The target is a MafI family immunity protein from Nocardioides sp., and the design is a 78-residue minibinder.

Target sequence: MNAYLLECVGFFEEVRGMVPAIDLADARSLLDHGEPAEGVSILAWVLAEQGITITNEMAAKVRRLTAELIDPQDLPAQFRV

Starting binder sequence: MSSAERAEAALRKEYILATIRISKRVLARKRRRIIDDVRFNGPDAAVSGPDAAEIVETIDRLIALLDELRPLVDRYLP

Predicted starting complex, target first:
Amino acid sequence: MNAYLLECVGFFEEVRGMVPAIDLADARSLLDHGEPAEGVSILAWVLAEQGITITNEMAAKVRRLTAELIDPQDLPAQFRV
Amino acid sequence: MSSAERAEAALRKEYILATIRISKRVLARKRRRIIDDVRFNGPDAAVSGPDAAEIVETIDRLIALLDELRPLVDRYLP
Repeated sequence: MNAYLLECVGFFEEVRGMVPAIDLADARSLLDHGEPAEGVSILAWVLAEQGITITNEMAAKVRRLTAELIDPQDLPAQFRV
Repeated sequence: MSSAERAEAALRKEYILATIRISKRVLARKRRRIIDDVRFNGPDAAVSGPDAAEIVETIDRLIALLDELRPLVDRYLP
């Protein structure tokens, strides 16, 4: 498992304790099937939809992990800054 | 409808629209990978050339449907 995928899985594990398991299925599938950036962006939307308060550290991590593949327009507003 | 309910509905609409765009990117990437696998690996590819062509055609139809869905979501959801 490469370092980038390890970081994306690590972020998934951080989110897993914060939201219902049913809301993680799509992100899990994307991570498991070679789409880690898309998986992270789905996790961001799950967090936003659940009303979770987003730390600056978490927002910066999501932006870093998605920067080269995901248009910032496709992230929730609180992650774009 | 309360302002909180309107904000939740707007967020759900944005999530759906983002999901449509994300889905299209994933489909396009998988399409490219299938074509490349057949071209590069020949008989060792995960699927035969004819099976790959069928999958690619189906992916193209899915992308077209997502393009049709996007304006409907934009128009008809709050």

The target's site is mostly helical, mixing acidic residues (including Asp26, Glu35, Glu38, Glu49 and Asp74) with hydrophobic ones (including Leu30, Ile42, Trp45 and Leu69). All structures and binding effects here are computed predictions, not laboratory measurements.

Each variant is made from, and compared with, the best design so far, called the template. Residues belong to the binder unless identified as the target's.

## Position 29

What does Arg29→Asn do in the binder's first helix? The starting design has no reliable placement on the target, so the arginine's contacts are unknown. Predicted affinity holds level, the placement stays uncertain, and the change is dropped.

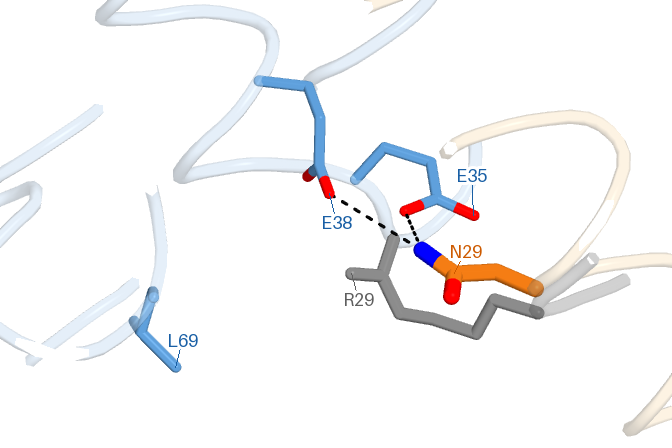
Arg29→Asn near target Glu35, Glu38 and Leu69, with the old side chain gray, the new one orange and target residues blue. Dashes in these pictures mark polar contacts in a single prediction; the text goes by what most predictions agree on, which may be fewer bonds.

## Position 11

Does Leu11→Met, in the same unplaced helix, make a difference? Predicted affinity hardly moves. A more flexible hydrophobic side chain does not settle the binder, and leucine stays.

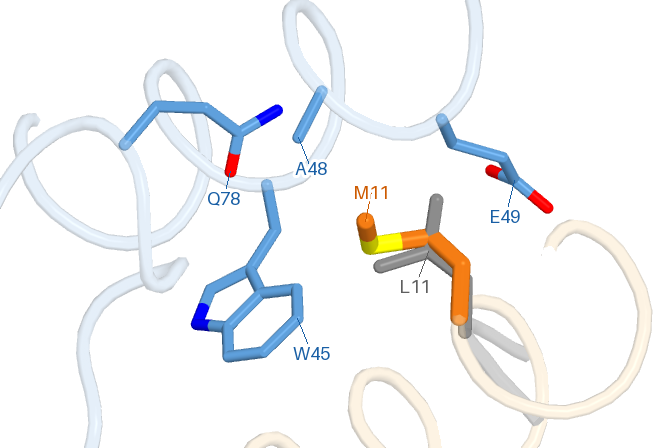
Leu11→Met beside target Trp45, Ala48 and Glu49.

## Positions 11 and 12

What about Leu11→His with Arg12→Tyr, at neighbors with no established contacts? The pair is expected to reduce affinity and is discarded. Without a trustworthy pose, the cause is unclear.

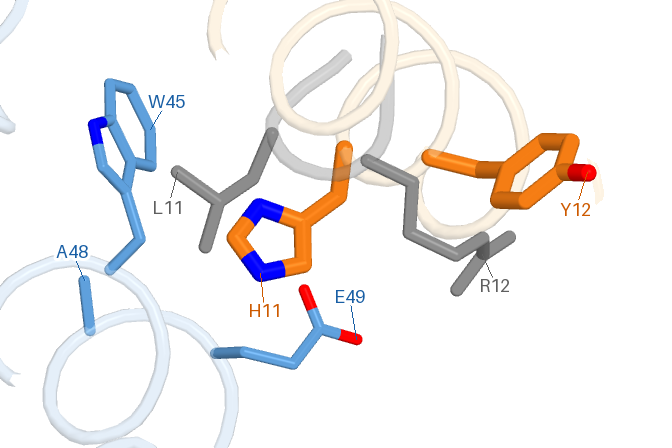
Leu11→His and Arg12→Tyr beside target Trp45, Ala48 and Glu49.

## Position 14

How does Glu14→Trp fare, replacing a first-helix acid whose partners are still unknown? It is predicted to bind worse, so glutamate stays. No dependable contacts show whether lost charge or added bulk is responsible.

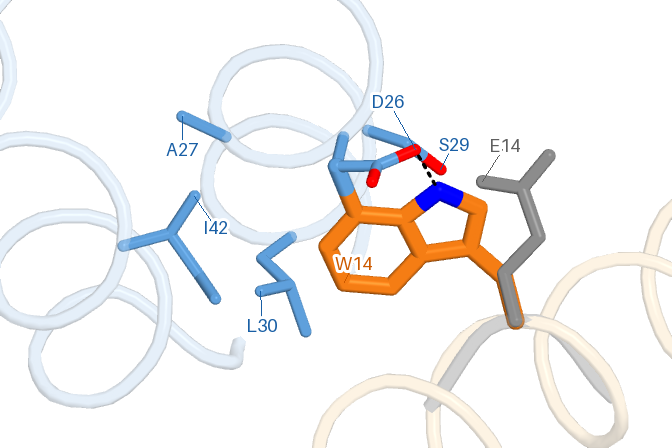
Glu14→Trp near target Asp26, Leu30 and Ile42, with the old binder laid onto the new pose.

## Position 21

Does Arg21→His matter, midway along the unplaced helix? Predicted affinity is about the same. The shorter, mostly neutral side chain leaves the pose unresolved, and arginine is retained.

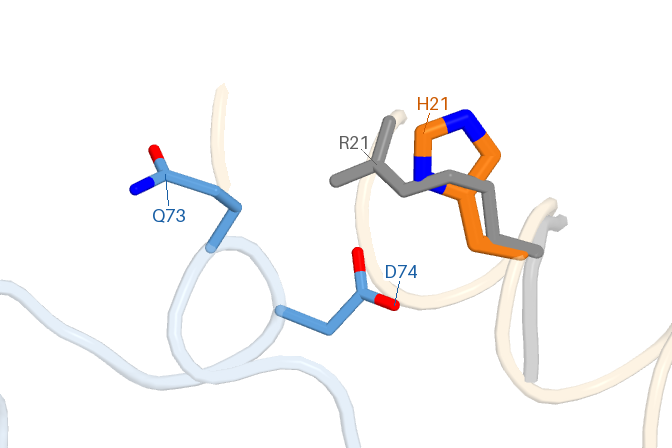
Arg21→His beside target Gln73 and Asp74.

## Position 33

And the same swap farther along, Arg33→His, again with no known partners? Expected affinity is essentially unchanged. The binder still finds no clear position, so the starting design remains the template.

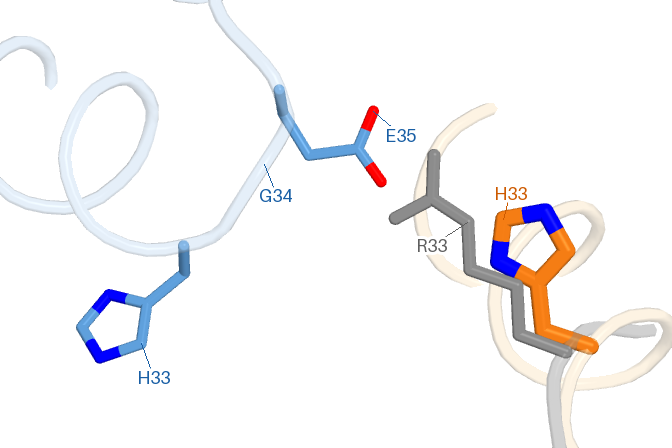
Arg33→His beside target His33, Gly34 and Glu35.

## Position 23

What happens with Ser23→Tyr, at a small first-helix residue with no assignable contacts? Predicted affinity rises, making this the template. The binder now takes a credible pose, with Tyr23 hydrogen-bonding to target Asp26. Tyrosine probably offers reach and packing surface that serine lacks.

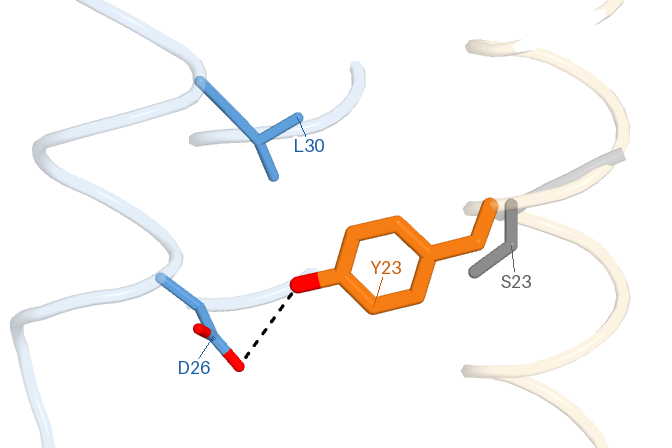
Ser23→Tyr beside target Asp26 and Leu30.

## Positions 6, 16, 23 and 70

What comes of combining Arg6→Ala, Ile16→Thr, Tyr23→Ser and, in the second helix, Arg70→Gln? Only Tyr23 has a steady partner, target Asp26. Predicted affinity falls, and the template stands. The pose turns uncertain again, plausibly through losing tyrosine, although the other changes may contribute.

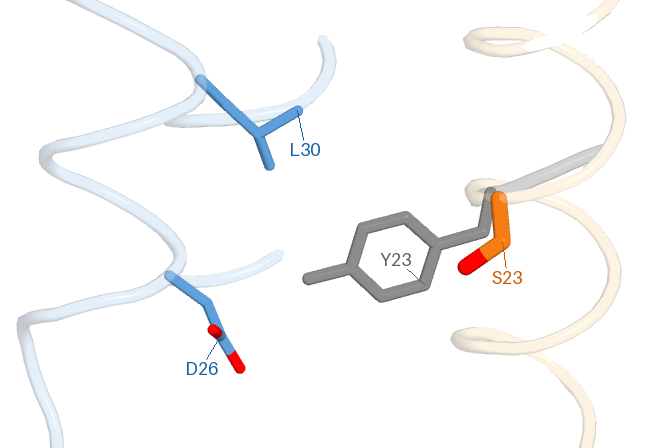
Tyr23→Ser beside target Asp26 and Leu30.

## Position 15

What does Tyr15→Gly do, removing a first-helix ring that rests against target Trp45 and Glu49? The variant is predicted to bind about equally well and is not adopted. Glycine only grazes those residues, and Arg12 loses its salt bridge to target Glu49, while Tyr23 gains packing against target Leu30. These shifts may cancel out.

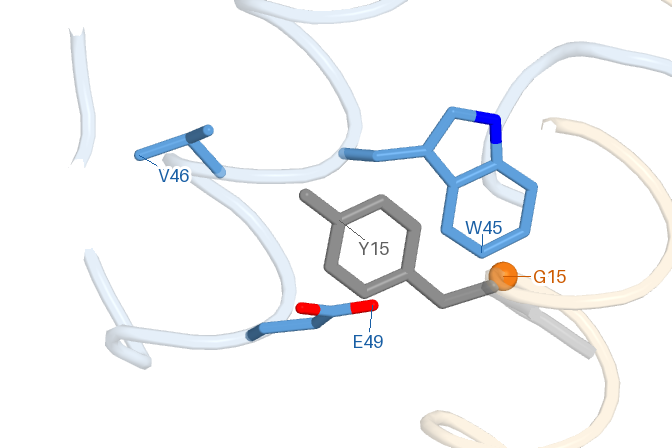
Tyr15→Gly beside target Trp45, Val46 and Glu49.

## Position 46

Does Ala46→Arg matter, in a loop position with no lasting target contact? It is expected to enhance affinity and joins the template. Arg46 makes no lasting contact either, though Arg29 shifts its packing from target Glu35 to Glu38. The contacts do not explain the gain; long-range attraction to the acidic site is one possibility.

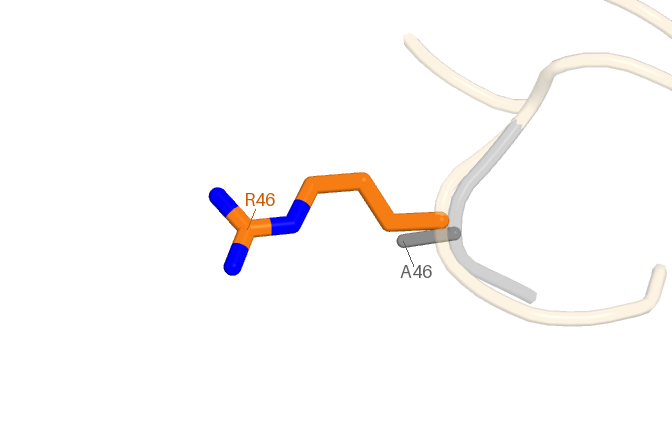
Ala46→Arg, with no target residue near enough to draw.

## Positions 15 and 29

How do Tyr15→Gly and Arg29→Asn behave together? Tyr15 lies against target Trp45 and Glu49, while Arg29 forms salt bridges with target Glu35 and Glu38. Predicted affinity rises, and both changes are carried forward.

Asn29 hydrogen-bonds to the same glutamates, and Gly15 only brushes the ring's former partners. Ala18, Thr19 and Ile22 gain packing against target Asp74, Ile42 and Ser41, respectively. Meanwhile, Arg12 loses its bridge to target Glu49, and Tyr23 lets go of target Asp26. Smaller side chains may let the helix sit closer. Each change was neutral alone on an earlier template, so neither gets sole credit.

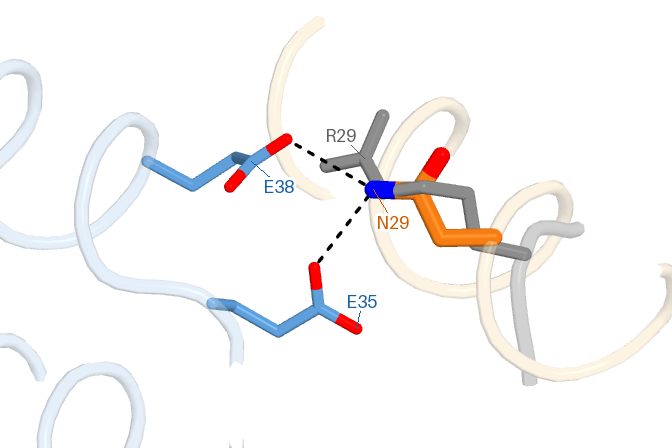
Arg29→Asn beside target Glu35 and Glu38.

## Position 14 again

What follows from Glu14→Leu, where glutamate now leans on target Trp45 and forms a salt bridge with target Arg80? The variant is predicted to bind worse and is set aside. Leucine keeps the tryptophan contact but cannot pair with the arginine. Arg25 also loses its bridge to target Glu38 and its packing against target Leu69. Together with the tryptophan variant, this suggests that negative charge matters here.

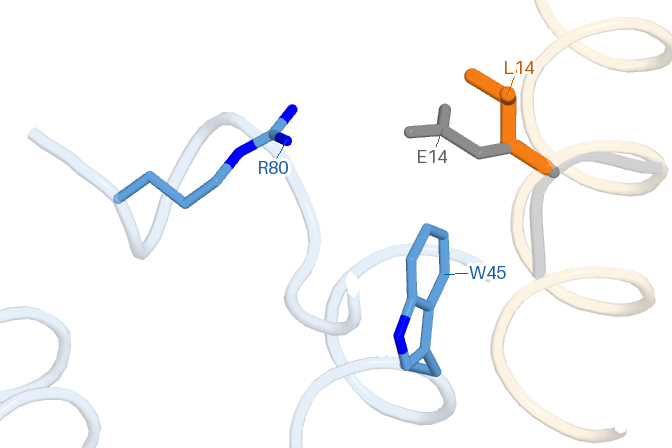
Glu14→Leu beside target Trp45 and Arg80.

## Position 12

What about Arg12→Val, given that this arginine only skims target Glu49? Predicted affinity falls sharply, so arginine stays. Valine skims the same residue, Leu11 loses its packing there, and Lys30 gains packing against target Glu35. These small shifts hardly explain so large a drop. Valine's poor helix propensity or the lost positive charge may contribute.

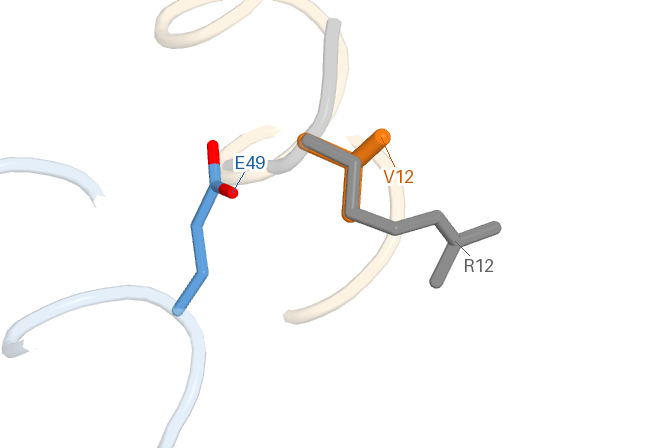
Arg12→Val beside target Glu49.

## Positions 4 and 30

How do Ala4→Glu and Lys30→Gln fare in the first helix? Ala4 has no regular partner, whereas Lys30 forms a salt bridge with target Glu35 and hydrogen-bonds to the backbone of target His33. The pair is expected to reduce affinity and is not kept. Gln30 manages only a hydrogen bond to target Glu35, and Glu4 stays out of steady contact. The lost charge pair is a likely cause, though it is not isolated.

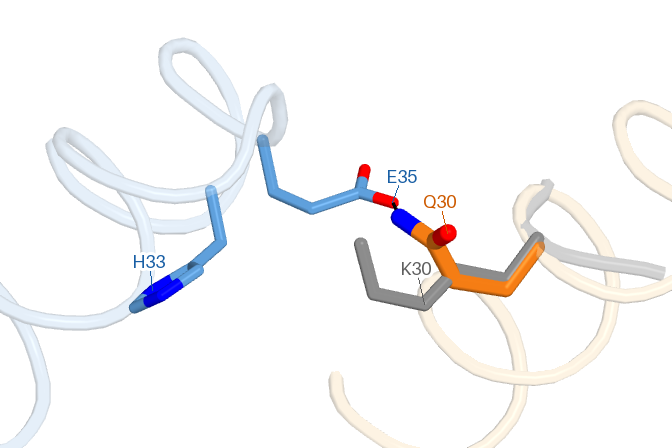
Lys30→Gln beside target His33 and Glu35.

## Positions 11, 12, 23 and 25

What is the effect of Leu11→Ala, Arg12→Lys, Tyr23→His and Arg25→Asn? Leu11 and, faintly, Arg12 touch target Glu49, while Tyr23 rests on target Leu30. Arg25 lies along target Glu38 and Leu69, forming a salt bridge with the first and a hydrogen bond to the second's backbone.

Predicted affinity falls steeply, and the template is unchanged. No reliable pose remains. Shortening several interface side chains probably removes too much support, but no single change can be blamed.

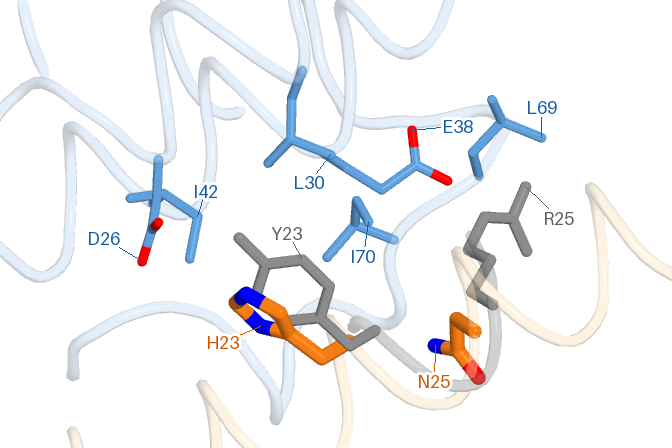
Arg25→Asn and Tyr23→His near target Asp26, Leu30, Glu38 and Leu69.

## Positions 4, 25, 39 and 72

What about Ala4→Glu, Arg25→Lys and Arg39→Ala in the first helix, plus Leu72→Glu in the second? Only Arg25 consistently touches the target, at Glu38 and Leu69. This variant is predicted to bind better and becomes the template. Lys25 preserves the salt bridge and backbone hydrogen bond without arginine's packing, suggesting that a long, positive side chain suffices. No new contact explains the gain, which belongs to the changes as a group.

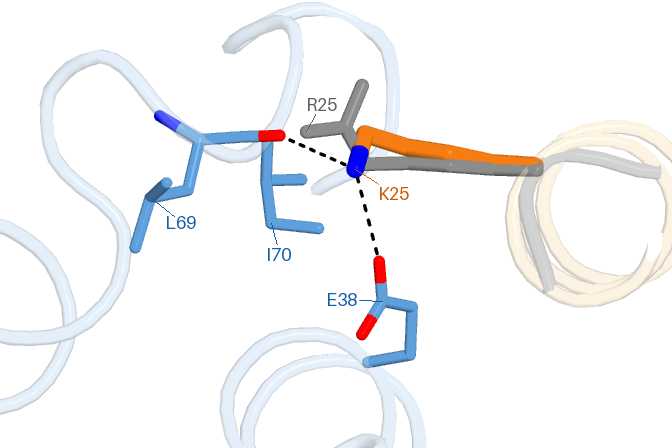
Arg25→Lys beside target Glu38, Leu69 and Ile70.

## Position 18

What does Ala18→Leu do, where the first helix meets target Trp45 and Asp74? It is expected to reduce affinity greatly, so alanine stays. The binder loses its defined placement, probably because leucine cannot fit a space suited to a methyl group.

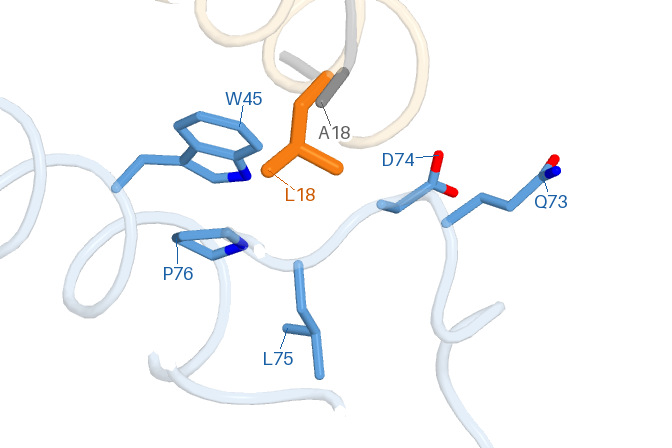
Ala18→Leu near target Trp45, Gln73 and Asp74, with the variant laid onto the earlier design's pose.

## What the predictions favor

The best design carries Ala4→Glu, Tyr15→Gly, Ser23→Tyr, Arg25→Lys, Arg29→Asn, Arg39→Ala, Ala46→Arg and Leu72→Glu. It is predicted to bind far better than the start, through a confidently modelled interface.

Final binder sequence: MSSEERAEAALRKEGILATIRIYKKVLANKRRRIIDDVAFNGPDARVSGPDAAEIVETIDRLIALLDELRPEVDRYLP

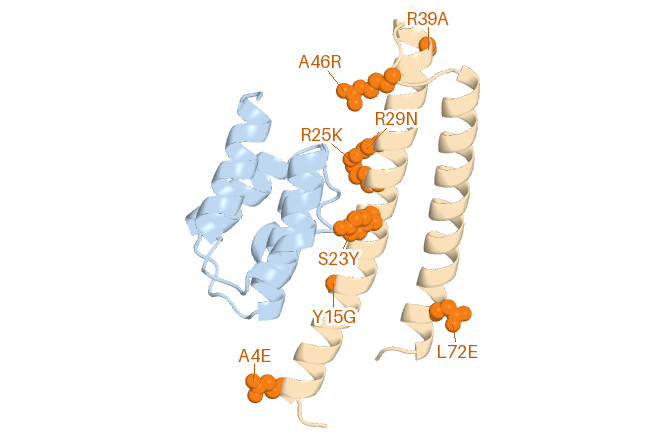
The final complex, with the target pale blue, the binder pale orange and side chains that differ from the start as orange spheres.

The predictions favor one long helix presenting positive side chains to the target's acids. Arg21 pairs with target Asp74, Lys25 with target Glu38, and Lys30 and Arg33 with target Glu35, and each also hydrogen-bonds to the target's backbone. Neutral Asn29 bonds to both glutamates, while Glu14 supplies a negative charge for target Arg80.

Packing completes the interface: Leu11 against target Glu49, Thr19 and Ile22 against target Ile42, and Tyr23 and Val26 against target Leu30. The models favor a large aromatic at 23, a small residue at 18, arginine at 12, and glycine at 15 together with asparagine at 29. They disfavor bulk at 18, valine at 12, hydrophobic replacements for Glu14, shortening several interface side chains at once and, less certainly, removing the charge at 30.